# Side-chain swaps in a minibinder against a Halomonadaceae peptidase-domain protein

The target is a peptidase S24/S26A/S26B/S26C domain-containing protein from Halomonadaceae, possibly one domain of it: MRVNYLGPAMLGIKHPALEGYDLSGFPPSCYVVEVSEEAGVNGPLMEGDLLVVDEQKPAGHADLVVVDLEGEQRLFKSHRIGGRLRLMPTVGPKESLWARRSDLRGVVVSQARRYGW

The starting design is a minibinder of 68 residues: GLLDVVTEQELREYLSLMRSLAELARRGIRAGATEEDLRRYRRMGEEIFDDFMAFARRKLREARAAAQ

Here is the predicted structure of the unmutated complex.
Amino acid sequence: MRVNYLGPAMLGIKHPALEGYDLSGFPPSCYVVEVSEEAGVNGPLMEGDLLVVDEQKPAGHADLVVVDLEGEQRLFKSHRIGGRLRLMPTVGPKESLWARRSDLRGVVVSQARRYGW
Amino acid sequence: GLLDVVTEQELREYLSLMRSLAELARRGIRAGATEEDLRRYRRMGEEIFDDFMAFARRKLREARAAAQ
């Protein structure tokens, strides 16, 4: 699913889902993205979820990773097969692909969602 | 045989990936997956299996070459 870049985590993000959250503890390598409408509202990730992504954390088995594909940032679930990393889509029956290191933009390390608006 | 060269950890990682695909497919079915969607999920599983088997075959060849 597509995500939207919001900015570096340590500089703070003005967003209702982050009200009361202290992001200053995240290292400079962390940034925030918002999950797009592609997620819908019925899965483990939902439209409008905020994710903190560490661009310096190496992707491993069973990570949620941001990948840059043709200028679009998308979420995948990474899995190791032998010495290589496979990227599984996070919504719908879409192609899985082998990870290319140049496309990886970091590992999700935190999630925020506001309930009951 | 072929599975004898694959470590327990490598097998667990493969099975974890297949479980993730099954969960993705199950969510898709609940959301009204079409026959075409079901074929795509099946093809994804076949590709992952083929990739794992290719990895296992390569390990077996390497092990046999090292024994010479």
């Amino acid at each position: 699913m597509r995500v939207n870049y919001l900015g570096p985590a340590m500089l703070g993000i003005k967003h209702p889902a982050l009200e009361g959250y202290d992001l200053s503890g995240f290292p400079p390598s962390c940034y925030v993205v918002e999950v797009s409408e592609e997620a819908g509202v019925n899965g483990p990730l939902m439209e409008g979820d905020l994710l903190v992504v560490d661009e310096q954390k190496p992707a491993g088995h069973a990570d949620l990773v941001v990948v840059d594909l043709e200028g679009e940032q998308r979420l995948f679930k990474s899995h190791r097969i032998g010495g290589r990393l496979r990227l599984m889509p996070t919504v719908g029956p879409k192609e899985s692909l082998w990870a290319r290191r140049s496309d990886l933009r970091g590992v999700v390390v935190s999630q925020a969602r506001r309930y009951g608006w | 045989g072929l599975l004898d060269v694959v470590t327990e950890q490598e097998l667990r990682e493969y099975l974890s990936l297949m479980r993730s695909l099954a969960e993705l497919a199950r969510r898709g079915i609940r959301a009204g997956a079409t026959e075409e969607d079901l074929r795509r999920y099946r093809r994804m599983g076949e590709e992952i299996f083929d990739d794992f088997m290719a990895f296992a075959r390569r390990k077996l060849r390497e092990a046999r070459a090292a024994a010479q």

The site spans target strands bearing H79, I81, R86 and M88, and loops bearing P44, H61, P89 to P93 and W98. The binder's first helix reaches from target H61 across the strands to P44, while its second lies along target P93, R86 and W98. All structures and changes in binding described here are predicted, not measured.

## S to Q at position 20

The predicted binding call for this swap is a loss. Binder S20 forms a hydrogen bond with target H79, whereas the glutamine variant cannot be placed reliably. Glutamine can also form hydrogen bonds, but its polar end may reach too far for this partner. The starting design stays.

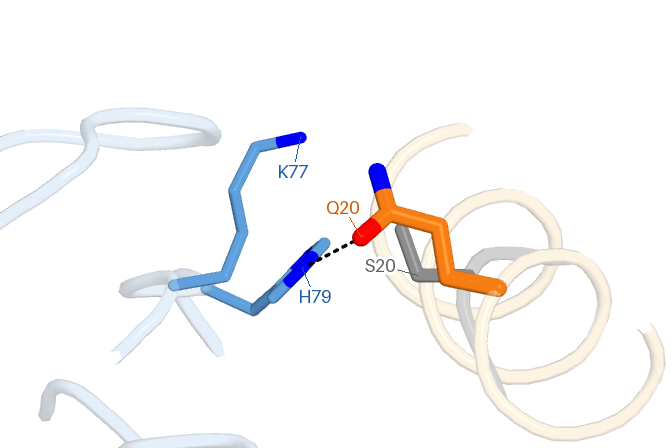
S to Q at binder position 20, with the old side chain gray, the new one orange, and target K77 and H79 blue. Throughout, dashed lines are the polar contacts of just the one model drawn; the description keeps to bonds found in a majority of the models.

## L to Y at position 24 and I to V at position 48

With these swaps, the binder is predicted to hold the target far more loosely. Binder L24 rests against target P89 and V91, while I48 only grazes target I81 and M88. The new complex is too uncertain to read. Tyrosine may crowd the loop, but its effect cannot be separated from that of valine, and neither is kept.

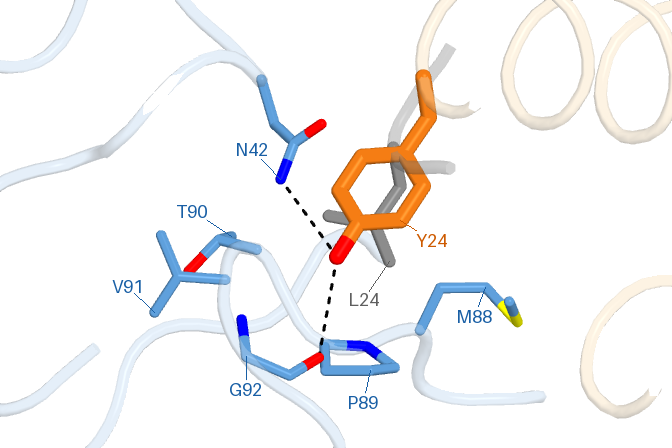
L to Y at binder position 24, beside target N42 and M88 to G92.

## M to Q at position 44

If the binder acquires this swap, the complex is expected to be less stable. Binder M44 lies against target P89 and P93, and no dependable arrangement emerges for Q44. The side chains are similar in length, so a polar amide probably suits the proline rings less well than methionine does. M44 stays.

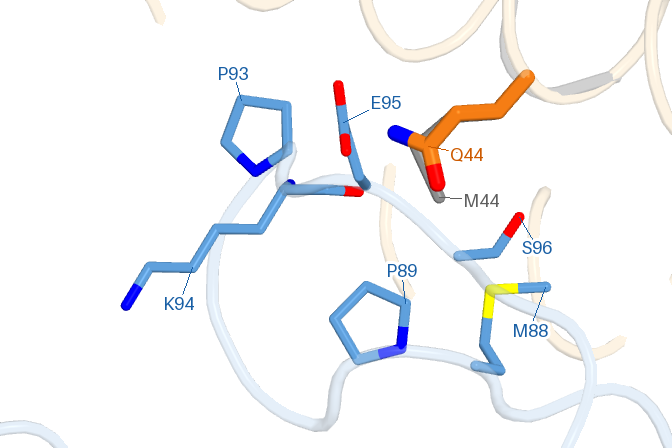
M to Q at binder position 44, laid onto the earlier pose near target M88, P89 and P93.

## R to F at position 27 and Y to I at position 41

In this variant, predicted recognition of the target is far poorer than in the best design so far. Binder R27 originally meets target P44, and binder Y41 covers target G92 and P93. Without a trustworthy structure for the variant, this design alone cannot show which swap does the harm. Both are dropped.

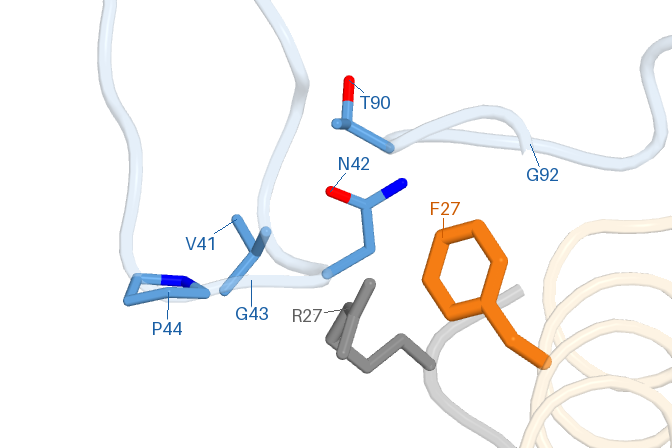
R to F at binder position 27, near target N42, G43, P44 and T90.

## Y to F at position 14 and S to D at position 16

Carrying these swaps, the binder is greatly improved in predicted binding. Binder position 14 has no steady target contact with either ring, and position 16 forms a hydrogen bond with target H61 both before and after.

A carboxylate may be a stronger partner for histidine than a hydroxyl is, particularly on a surface rich in basic residues. An indirect contribution from F14 remains possible, however. Both swaps pass into the best design so far.

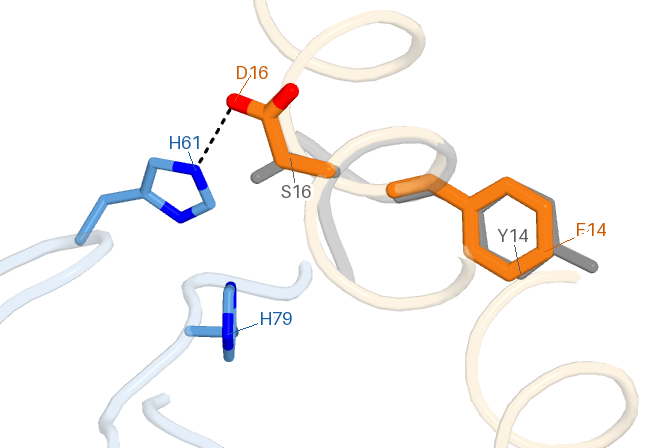
S to D at binder position 16 and Y to F at position 14, with target H61 and H79.

## L to F at position 21 and Y to Q at position 41

The computed binding call for this pair is a large loss. Binder F21 touches target M88 as leucine does, but Q41 keeps only target P93 and gives up G92. Binder M44 also trades target M88 and P93 for S96. Poorer coverage of the loop is a plausible cause, though either swap could contribute. Neither is retained.

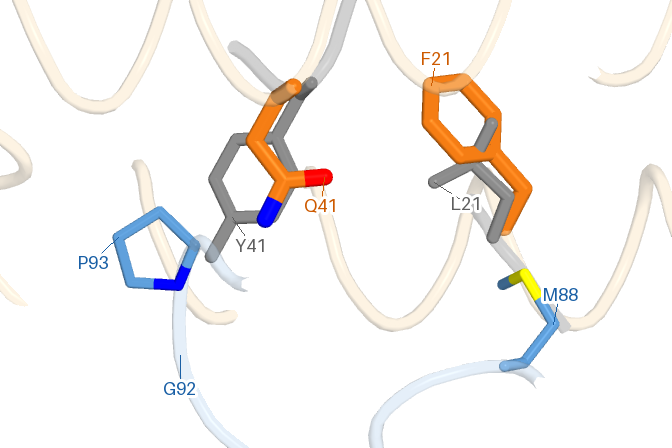
Y to Q at binder position 41 and L to F at position 21, with target M88, G92 and P93.

## R to F at position 27

With this swap alone, the binder is predicted to hold the target more tightly. Where arginine meets only target P44, phenylalanine covers both G43 and P44. A flat ring probably suits the exposed glycine backbone and nonpolar proline. Binder S20 and L24 gain packing against target H79 and T90 respectively, while binder M44 loses target M88.

F27 joins the best design so far. Its success suggests that isoleucine at position 41 accounts for the earlier paired loss, although the backgrounds differ.

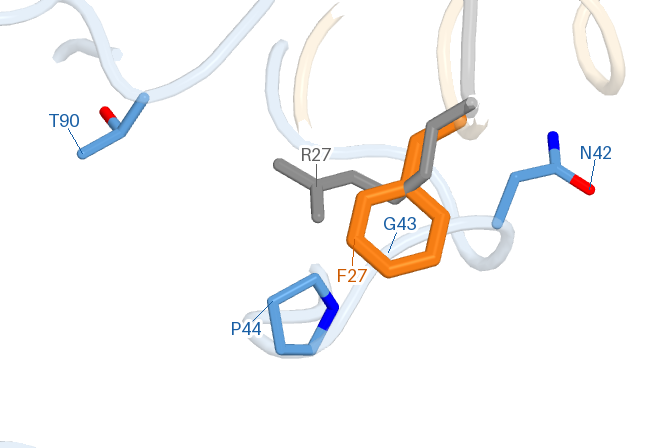
R to F at binder position 27, with target N42, G43, P44 and T90.

## L to F at position 24 and F to M at position 52

Should the binder acquire both swaps, the modelled complex is far less stable. Binder L24 now nestles against target P89, T90 and V91, while F52 just brushes target I81. The variant has no reliable placement. A second aromatic ring at position 24 thus accompanies a large loss, hinting at limited room, though neither ring is tested alone. The pair is set aside.

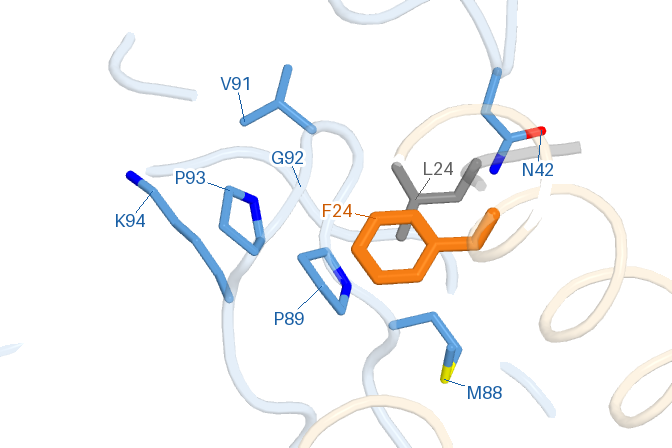
L to F at binder position 24, near target M88, P89, V91 and G92.

## D to Q at position 16 and Y to D at position 41

In this design, computed recognition is much poorer than in the best design so far, and the binding geometry is uncertain. One swap removes the charge beside target H61, and the other replaces the ring over target G92 and P93 with a short carboxylate. Either could be costly, and the binder keeps D16 and Y41.

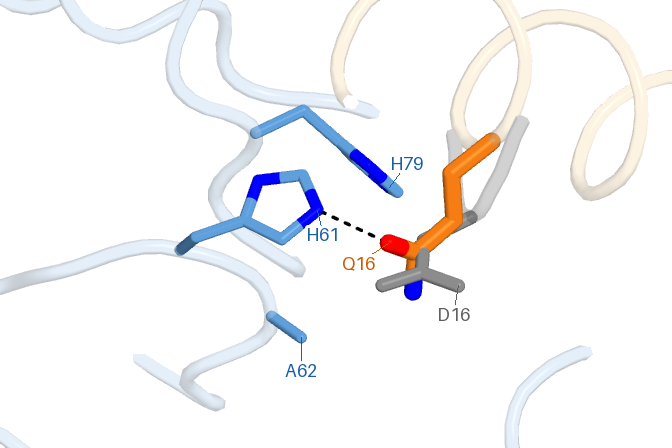
D to Q at binder position 16, with target H61, A62 and H79.

## D to Y at position 16 and L to R at position 17

Carrying this pair, the binder is severely impaired in predicted binding. Beforehand, D16 forms a hydrogen bond with target H61, and L17 sits among target H79, I81 and M88. The new contacts cannot be assigned. Tyrosine may disrupt the hydrogen bond, and arginine would bring charge to a largely nonpolar patch near target R86. Neither swap goes forward.

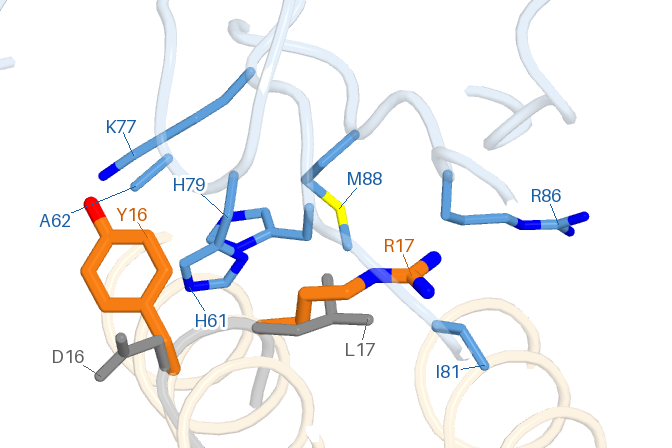
D to Y at binder position 16 and L to R at position 17, laid onto the earlier pose near target H61, H79, I81 and M88.

## L to Y at position 17 and D to E at position 37

The predicted binding call for these swaps is a gain. Binder Y17 keeps leucine's partners, target H79, I81 and M88, and E37 still meets target P93. Nearby, target M88 exchanges binder L21 for S20 and L24, and binder D16 adds packing against target H61. Binder S20 loses its packing against target H79, and D51 its salt bridge with target R86.

The larger ring may fill the strand patch better, but the contacts do not settle which swap helps. Both enter the best design so far.

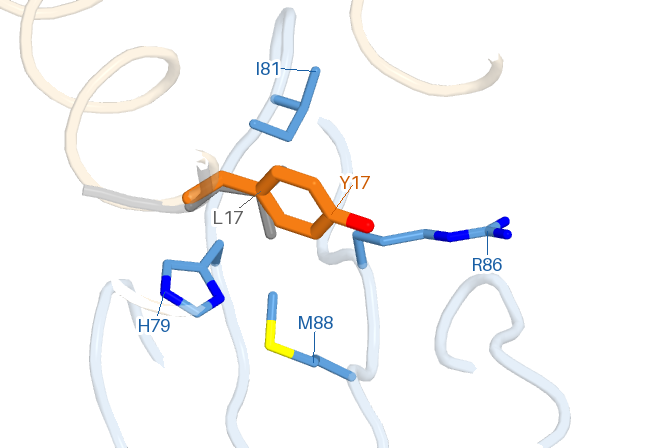
L to Y at binder position 17, with target H79, I81, R86 and M88.

## E to I at position 37 and Y to Q at position 41

With this pair, the binder is expected to hold the target much more loosely. Binder I37 maintains contact with target P93, but Q41 loses G92 and scarcely reaches P93. Binder S20 also loses hydrogen bonds to target K77 and H79, and new contacts at binder Y17 and L21 apparently do not compensate. Removal of the Y41 ring is again the suspect, and both swaps are discarded.

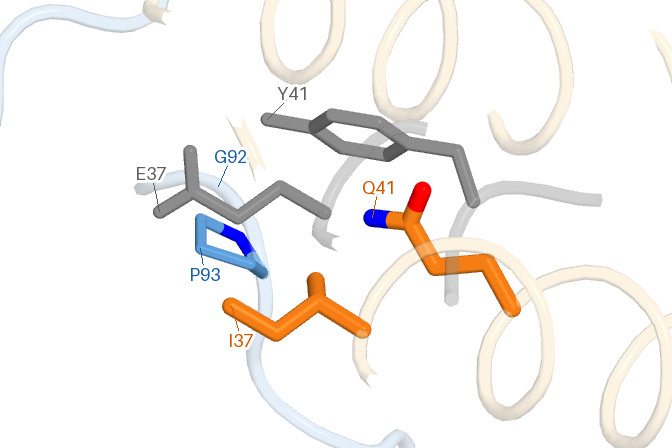
Y to Q at binder position 41 and E to I at position 37, with target G92 and P93.

## R to P at position 40

Assuming the binder takes this swap, the complex is predicted to be far less stable. Binder R40 leans on target P93, whereas proline only skims target E95. Binder M44 loses P93 too, and D51 loses a salt bridge with target R84. Proline lacks a backbone amide hydrogen and probably distorts the second helix, which would explain these wider effects. R40 stays.

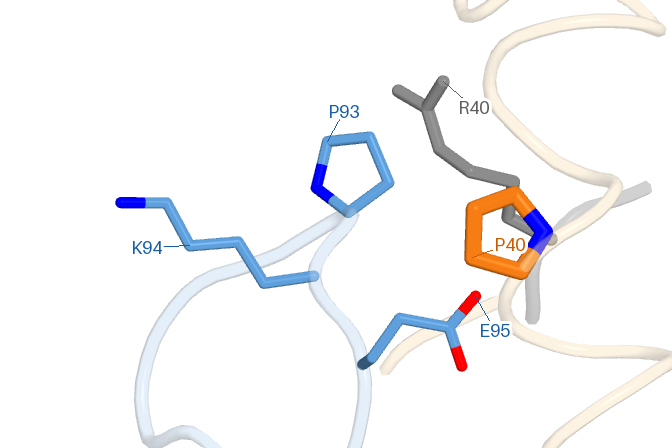
R to P at binder position 40, with target P93, K94 and E95.

## S to I at position 20 and D to W at position 51

In this variant, modelled recognition falls far below that of the best design so far. Binder I20 touches target H79 and M88 but cannot make serine's hydrogen bonds to K77 and H79. Binder W51 spreads over target I81, G82, R84 and W98 at the cost of the R84 salt bridge, and F27 leaves target G43 and P44. The added nonpolar surface seems a poor exchange for these interactions, and neither swap is kept.

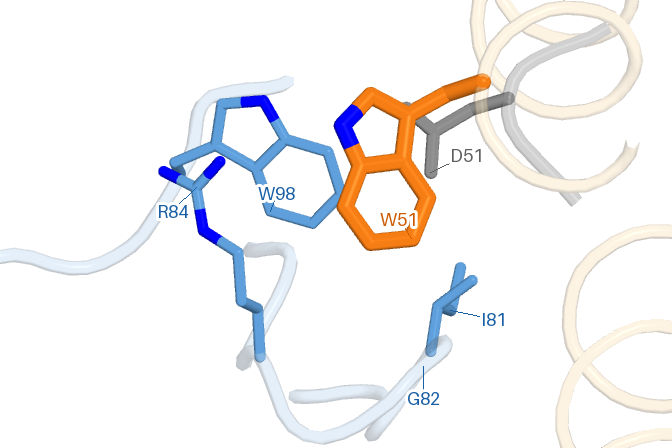
D to W at binder position 51, with target I81, G82, R84 and W98.

## E to W at position 13

Carrying this swap, the binder is strongly impaired in computed binding. W13 meets target H61 and R80 just as glutamate does. Farther away, binder Y17 and L21 gain contacts, but F27 loses target G43 and P44, and binder M44 loses target P93. The bulky ring may tilt the binder, and the missing negative charge near target R80 may also matter. E13 remains.

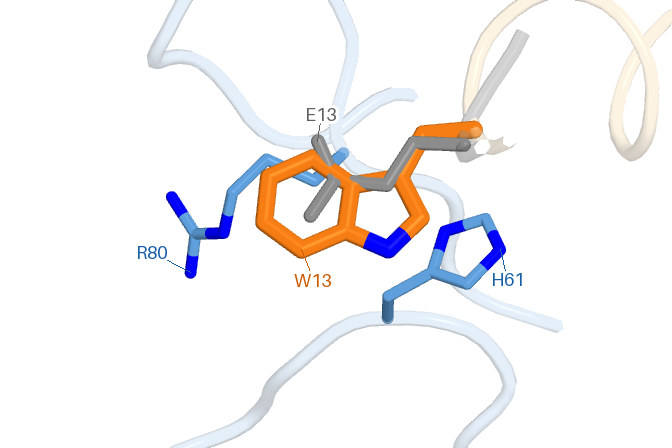
E to W at binder position 13, with target H61 and R80.

## E to F at position 37 and I to R at position 48

The predicted binding call here is a large loss. Binder E37 borders target P93, and I48 fits among target I81, R86 and W98. The variant yields no dependable structure. Arginine might be repelled by target R86 and sit poorly in this partly nonpolar niche, but phenylalanine could share the blame. Neither is adopted.

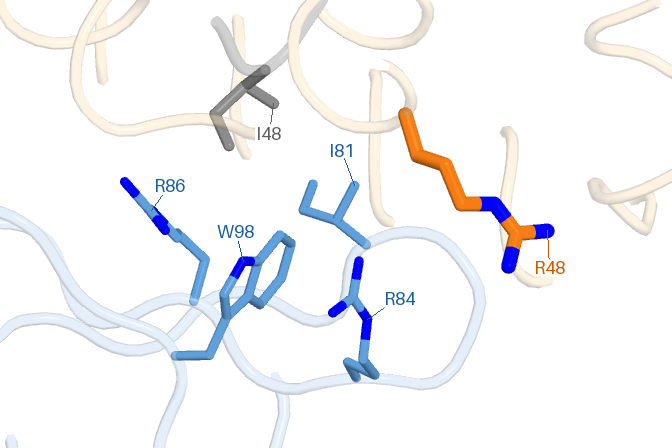
I to R at binder position 48, laid onto the earlier pose with target I81, R84, R86 and W98.

## The resulting design

The best design overall is: GLLDVVTEQELREFLDYMRSLAELARFGIRAGATEEELRRYRRMGEEIFDDFMAFARRKLREARAAAQ

It carries Y to F at position 14, S to D at position 16, L to Y at position 17, R to F at position 27 and D to E at position 37. Its interface is modelled with confidence, and its predicted binding is far better than that of the start.

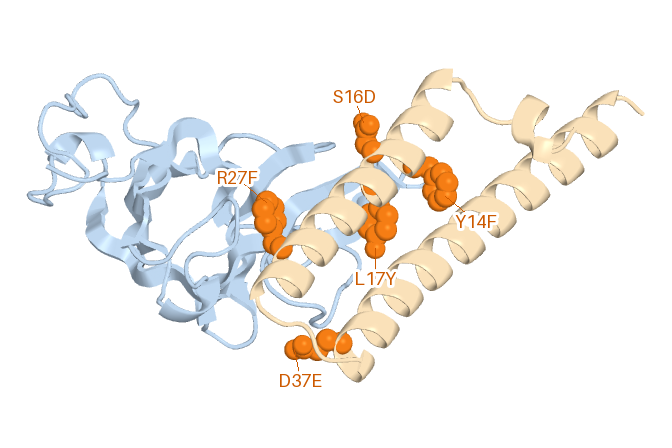
The final complex, with the target pale blue, the binder pale orange and the side chains that differ from the start as orange spheres.

## What this target wants from a binder

On the binder's first helix, the predictions favor acidic residues at positions 13 and 16 near target H61, and a small hydrogen-bonding serine at 20 for target K77 and H79. They favor tyrosine at 17 over target H79, I81 and M88, leucine at 24 against target M88 to V91, and phenylalanine at 27 over target G43 and P44. Of the retained swaps, only F27 shows its benefit in isolation.

On the second helix, they favor surrounding target P93 with binder E37, R40, aromatic Y41 and nonpolar M44. Hydrophobic I48, F52 and F55 cover the area around target I81 and G82, while binder E47 and D51 pair with target R86 and R84.

The predictions argue against proline at binder position 40, glutamine at 20 or 44, and tryptophan at 13. Less directly, the paired swaps warn against removing Y41, placing rings at 24, bringing arginine to 17 or 48, and trading the polar side chains at 20 and 51 for hydrophobic bulk.